# Shaping a Minibinder Interface on an SMI1/KNR4 Family Protein

The target was an SMI1/KNR4 family protein from Gammaproteobacteria: MPQGIRVFAKEFLVENYDCSEYLSKYEGGYYDNEACLQLLLPISEVAIDTKHQHLVIGHAGSDGIEFCYRIHKPGVWVFYPIEFEFQMVAANIGQLIEGWCNGTIKV

The starting design was a helical minibinder of 70 residues: QSFAEFLEEARELLKKYGFSEEEQEELARILIEAAPQGEDEMAERLINFLAKKGMSAEKILDIARELFNQ

Structure prediction before any mutation:
């Protein structure tokens, strides 16, 4: 389901978010077979949350917690919607996937 | 809200941000052309229009939020 503004605006995204790796290497998203979880969304499903201006790229599986990029900030972040807080959790998508799968990155 | 009211809101937002009447009309035509493809297409066209005018990403997203209630 669409969740805001779709990724058709790739130039806008690359100019304002640290997302070039995601857009080039993870077009189809990332599914964690062991957890049975679509950790990262396909690019066709990615959206900008205009209220908090972050680019939503995935879900941590509960409580609306999102993986995202923040406008004009490096790294991969988690957004906690109940607390309205962002926390950087990885320098890039490769590190996020590795840390999630081996348990060193958790929400 | 009717589409006519939506277009008038878009014009007033551009006026608020200092855009000319010509630019307001240009956006209106863009949104009219995009409307059959849906809200995501309208939003993408709005973002591209405002970016071409040199508006900051933060302001562009503020405008999109106000127009599309996101």
């Amino acid at each position: 389901m669409p969740q805001g503004i779709r990724v058709f605006a790739k130039e806008f995204l690359v100019e304002n978010y640290d997302c070039s790796e995601y857009l080039s290497k993870y077009e189809g998203g990332y599914y964690d077979n062991e957890a049975c979880l679509q950790l990262l969304l396909p690019i066709s499903e990615v959206a900008i949350d205009t209220k908090h201006q972050h680019l939503v790229i995935g879900h941590a599986g509960s409580d609306g917690i999102e993986f995202c990029y923040r406008i004009h900030k490096p790294g991969v972040w988690v957004f906690y919607p109940i607390e309205f807080e962002f926390q950087m959790v990885a320098a890039n998508i490769g590190q996020l996937i590795e840390g999630w799968c081996n348990g060193t990155i958790k929400v | 809200q009717s589409f006519a009211e939506f277009l008038e809101e878009a014009r007033e937002l551009l006026k608020k941000y200092g855009f000319s009447e010509e630019e307001q009309e240009e956006l209106a035509r863009i949104l009219i052309e995009a409307a059959p493809q849906g809200e995501d297409e309208m939003a993408e066209r709005l973002i591209n229009f405002l970016a071409k005018k040199g508006m900051s990403a933060e302001k562009i997203l503020d405008i999109a939020r106000e127009l599309f209630n996101q």

The site had two adjoining parts. Helix 3 of the binder lay along the target's N-terminal strand and loop, from I5 to A9, and reached target F12. Helix 4 covered target F12, N16, I48 and Q53, together with the loop residues T50, K51, I71 and H72.

All structures and outcomes described here were computed, and none was measured experimentally. Each variant was made from the running best, initially the starting design, and every changed position belongs to the binder.

## Helix 4 and the surface from target F12 to K51

The first variant changed A to N at position 57, where alanine had rested against target F12 and N16. The predicted verdict on binding was much worse, and the change was discarded. The binder could not be placed reliably, so the explanation is an inference: the space beside these helical target residues may be too tight for a larger, polar side chain.

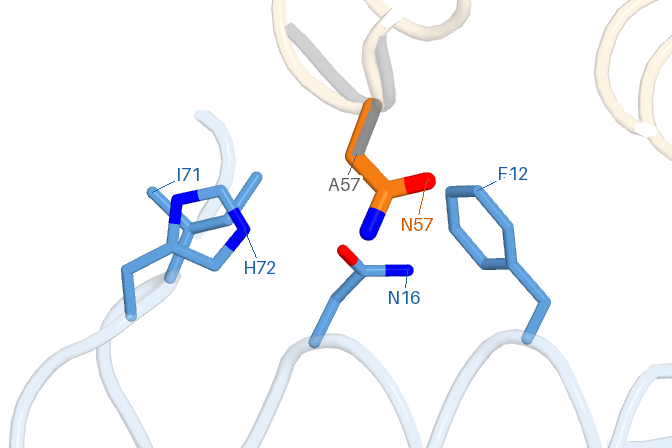
A to N at position 57, overlaid on the earlier pose near target F12, N16, I71 and H72, with the old side chain gray, the new one orange and target residues blue. In every panel, a dashed line is a polar contact in that particular model; the text goes by what most predictions agree on, which may be fewer bonds.

The change of L to H at position 61 replaced a leucine that had touched target F12, I48 and Q53. With histidine, the binder's modelled hold loosened greatly, and leucine was retained. No dependable arrangement of the complex emerged. A rigid, polar ring probably substituted poorly for leucine against the nonpolar F12 and I48 of the target.

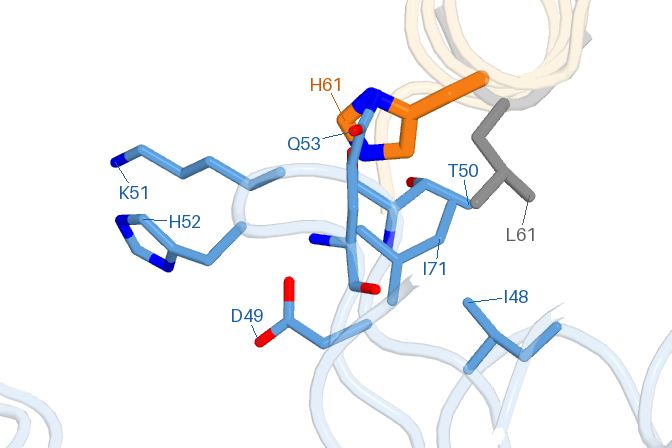
L to H at position 61, overlaid on the earlier pose near target I48, T50, Q53 and I71.

Further along the helix, R to Y at position 65 altered a residue lying against target T50 and K51. For this variant, predicted binding improved, and it became the running best. Tyrosine touched the same residues. Its ring may have offered a firmer surface to the threonine methyl group and lysine chain, while removing a positive charge near target K51.

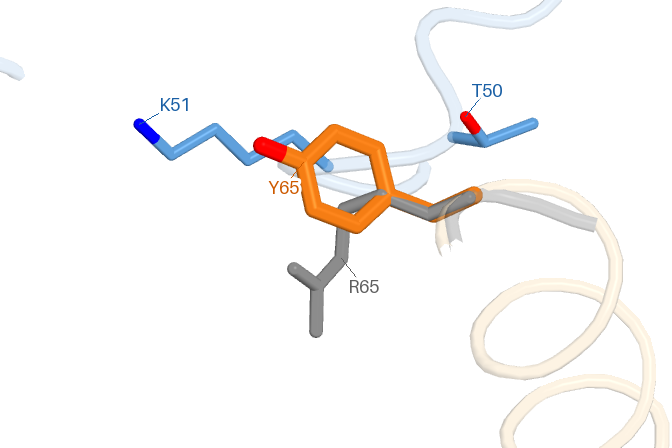
R to Y at position 65, beside target T50 and K51.

The leucine facing target F12, I48 and Q53 was then changed from L to N at position 61. Following this change, computed binding was sharply reduced, and the variant was dropped. Its placement was uncertain, but the shorter, polar asparagine would be expected to cover the hydrophobic patch less well.

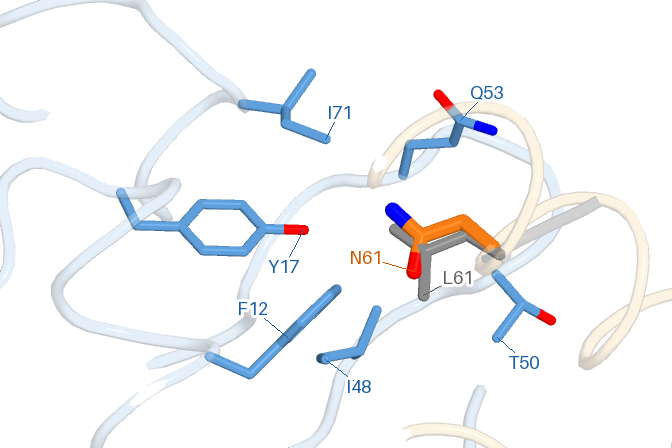
L to N at position 61, overlaid on the earlier pose near target F12, Y17, I48 and Q53.

## The target's N-terminal segment

In helix 3, E to N at position 44 replaced a glutamate that had leaned on target F8 and A9. After this change, predicted affinity was higher, and N44 was carried forward. Asparagine hydrogen-bonded to the backbone of target R6 and F8 and touched V7 and F8. Binder D40 also reached target F8, while binder I47 lost target V7. A short amide that both donates and accepts hydrogen bonds probably suited this exposed backbone better than a longer carboxylate.

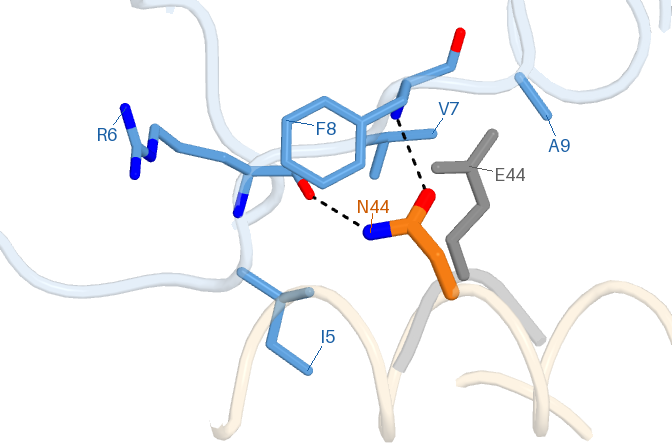
E to N at position 44, along target I5 to A9.

The next variant combined N to L at position 48, A to I at position 64 and N to F at position 69. Binder N48 had lacked a stable partner, A64 had only grazed target I5 and T50, and N69 had hydrogen-bonded to target T50. The computed verdict was improved binding, and all three changes entered the running best.

Binder L48 now met target A9 and E11, I64 settled against target I5 and T50, and F69 covered target P2 through I5. Binder N44 added a hydrogen bond to the backbone of target A9, while binder F68 lost contact with target I5. Greater burial of nonpolar surface is a plausible cause, although no single change can be credited.

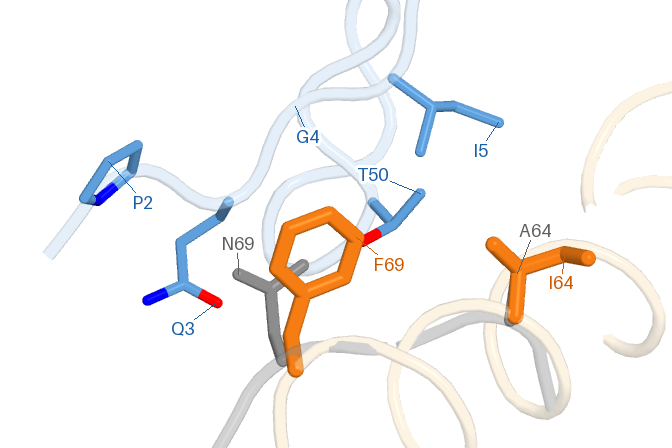
N to F at position 69 and A to I at position 64, with target P2 to I5 and T50.

## Around target Q53 and the binder's outer helices

Another variant made E to R at position 12, Y to F at position 17 and D to S at position 62. Of these binder residues, only D62 had engaged the target consistently, through a hydrogen bond to Q53. With these changes, the predicted hold was essentially unchanged, and they were not kept. Serine preserved the bond, suggesting that it needed no negative charge. Binder Y65 gained contact with target Q3, and the helix 1 positions stayed outside the interface.

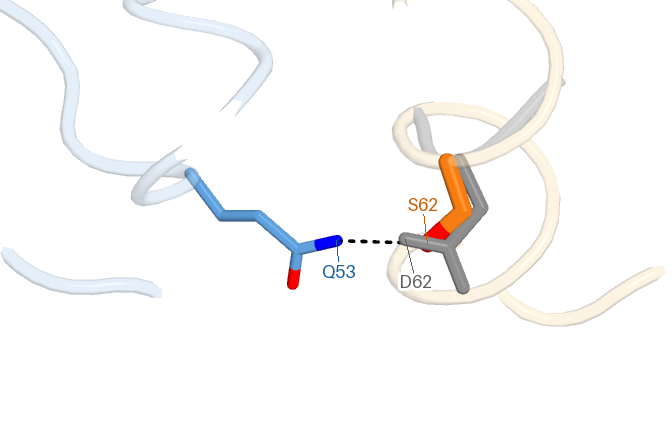
D to S at position 62, beside target Q53.

Also in helix 1, F to L at position 3 altered a residue with no lasting target contact. For this variant, binding was predicted to persist about unchanged, so the running best stood. Leucine likewise found no partner, and the binder's fold presumably tolerated either hydrophobic residue.

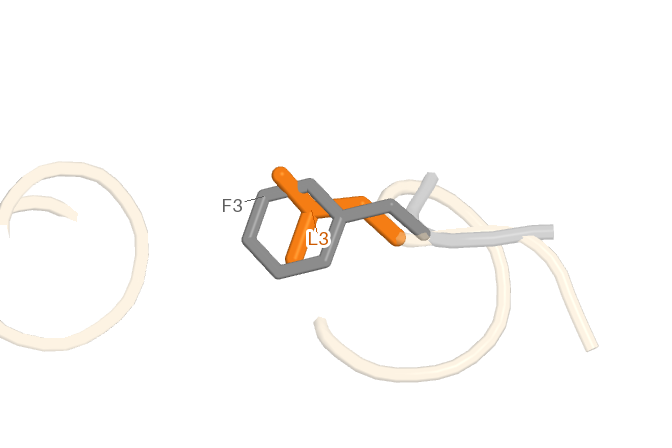
F to L at position 3, with no target residue near enough to be drawn.

The change of L to Q at position 61 again replaced the leucine against target F12, I48 and Q53. Following it, modelled binding was greatly reduced, and leucine stayed. Glutamine hydrogen-bonded to target Y17 and touched target I48, T50 and Q53, while binder E58 gained packing against Q53. Position 61 no longer reached target F12, however, and the new hydrogen bond apparently could not repay the lost hydrophobic contact.

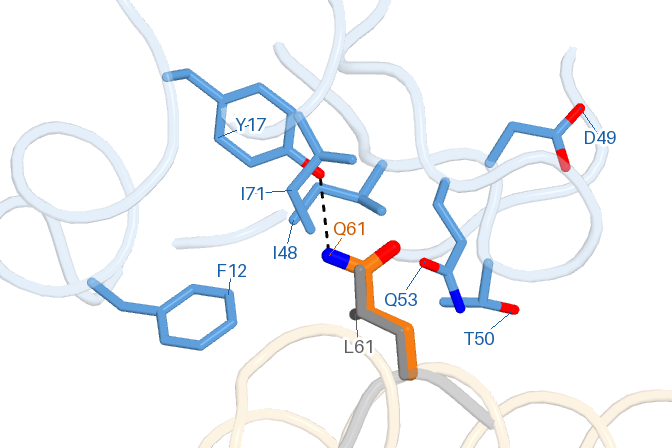
L to Q at position 61, among target F12, Y17, I48, T50 and Q53.

Next came E to T at position 58, where glutamate had touched target I71, hydrogen-bonded to H72 and made a backbone hydrogen bond to Q53. After the change, expected affinity was about the same, and glutamate was retained. Threonine kept the links to target Q53 and I71 but lost H72, suggesting that this bond contributed little. Binder D40 and N44 also lost packing against target F8 and V7, respectively.

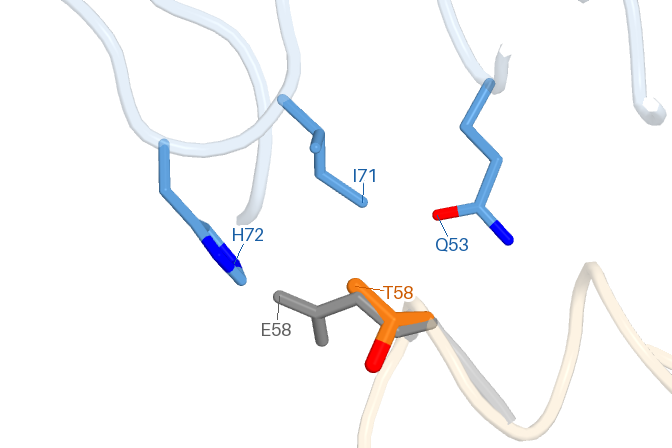
E to T at position 58, with target Q53, I71 and H72.

## The target's F12 helix and N-terminal strand

The change of A to N at position 57 recurred on the current running best, whose alanine still sat against target F12 and N16. The predicted verdict was far weaker binding, and the variant was rejected. Again no trustworthy placement emerged, which suggests that the gains elsewhere could not offset a poor fit here.

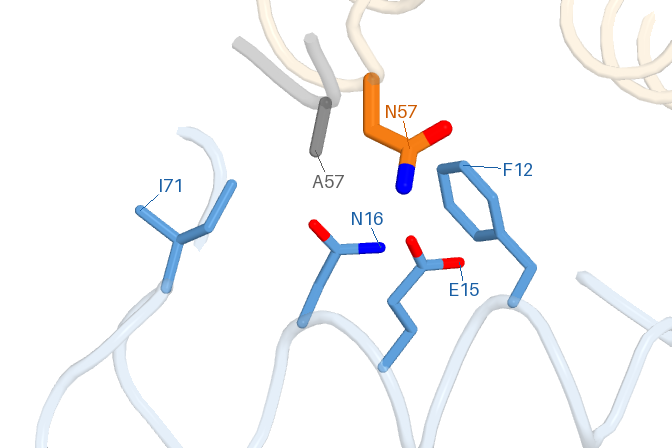
A to N at position 57, near target F12, E15, N16 and I71.

In helix 3, A to R at position 43 replaced an alanine touching target I5. With arginine, the computed hold loosened, and alanine was kept. Arginine hydrogen-bonded to the backbone of target R6 but gave up I5. Binder D40 and N44 lost their own bonds to that backbone, and D40 also lost its packing against R6. The long side chain seems to have displaced more useful interactions than it supplied, even though binder I47 regained target V7.

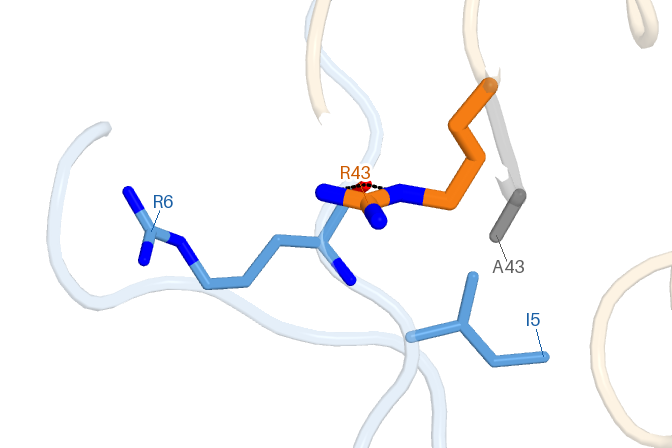
A to R at position 43, beside target I5 and R6.

A broader variant combined F to R at position 19, E to D at position 26, E to Q at position 39 and F to M at position 69. Only F69 had made stable contact, spanning target P2 through I5. For this variant, predicted binding remained much as before, and the running best was retained. Methionine kept target Q3 through I5 but lost P2, binder Q39 reached target I5, and binder E58 gained packing against target Q53. Position 69 may accept more than one large hydrophobic residue, or small gains and losses may have cancelled.

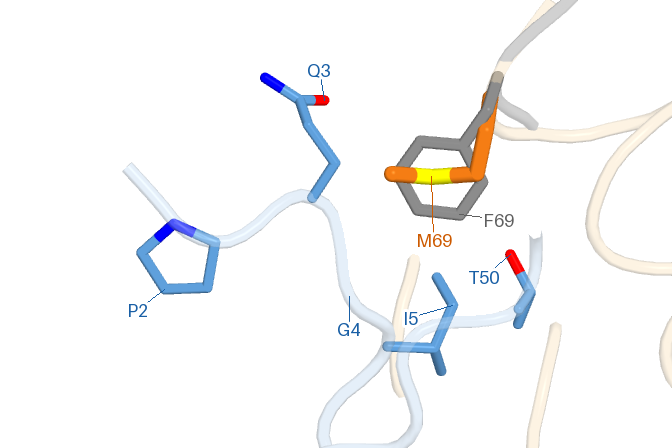
F to M at position 69, with target P2 to I5 and T50.

The change of N to K at position 44 replaced the asparagine that bonded to the backbone of target R6, F8 and A9 and touched V7 and F8. Following it, predicted binding was severely reduced, and asparagine remained. Lysine made no persistent contact, and binder D40 lost its interactions with target R6 and F8. Long and unable to accept hydrogen bonds, the lysine side chain probably could not reproduce the amide's pairing with the backbone.

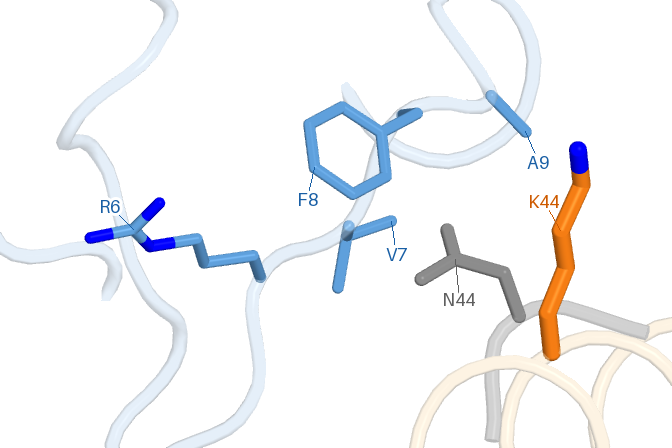
N to K at position 44, along target R6 to A9.

## The middle of helix 4

The change of L to N at position 61 was then repeated, with leucine still contacting target F12, I48 and Q53. After it, modelled affinity was lower, and the variant was set aside. This time asparagine could be placed, hydrogen-bonding to target Y17 and Q53 and touching T50 and Q53. Although binder I60 picked up target F12, polar bonds again appeared to be a poor exchange for leucine's packing.

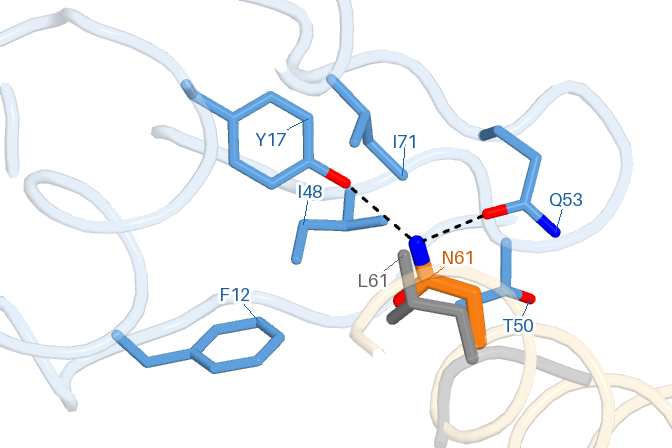
L to N at position 61, among target F12, Y17, I48, T50 and Q53.

A further variant made R to E at position 29, Q to Y at position 37, D to S at position 62 and I to Y at position 63. Only D62 had a regular partner, hydrogen-bonding to target Q53. The computed verdict was improved binding, and this variant became the running best. Serine kept the bond, and the other new residues made no sustained target contact. Binder Y65 gained target Q3, while binder F69 lost target G4. These contacts do not explain the gain, and S62 had earlier appeared in a neutral combination.

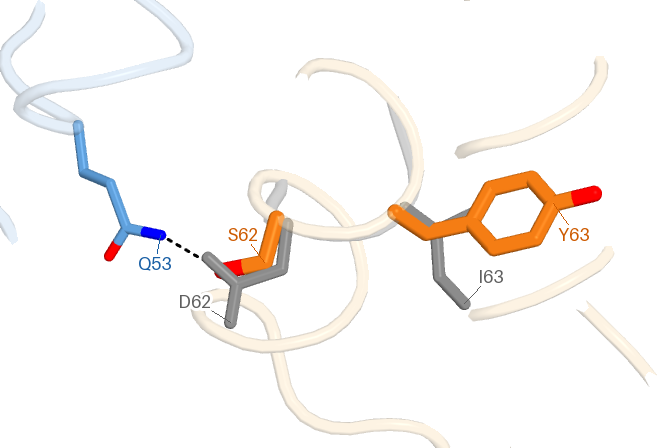
D to S at position 62 and I to Y at position 63, with target Q53.

## The interface as a whole

That variant was the best overall, with predicted binding far better than at the start. It carried E29, Y37, N44, L48, S62, Y63, I64, Y65 and F69.

Its sequence was: QSFAEFLEEARELLKKYGFSEEEQEELAEILIEAAPYGEDEMANRLILFLAKKGMSAEKILSYIYELFFQ

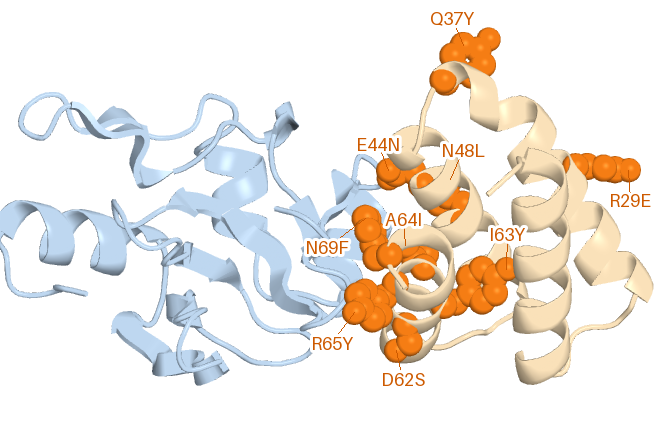
The final complex, with the target pale blue, the binder pale orange and side chains that differ from the start as orange spheres.

Along the target's N-terminal segment, the predictions favored a short amide, binder N44, paired with the backbone of target R6, F8 and A9. Binder D40 supported it with a hydrogen bond and a salt bridge to target R6, and the small binder A43 left room for both. Around target F12, they favored nonpolar side chains, especially binder L61 and the compact A57, with the unvaried I47 alongside.

Toward the end of helix 4, the predictions favored an aromatic Y65 against target T50 and K51. Hydrophobic I64 and F69 covered target I5, although they were favored only as a group with binder L48. Binder positions 58 and 62 appeared more tolerant, keeping their bonds to target Q53 with either polar residue tried. The changes to avoid, according to these predictions, were polar residues at position 61, even those that form new hydrogen bonds, a larger polar residue at 57, and long, positively charged side chains at 43 or 44.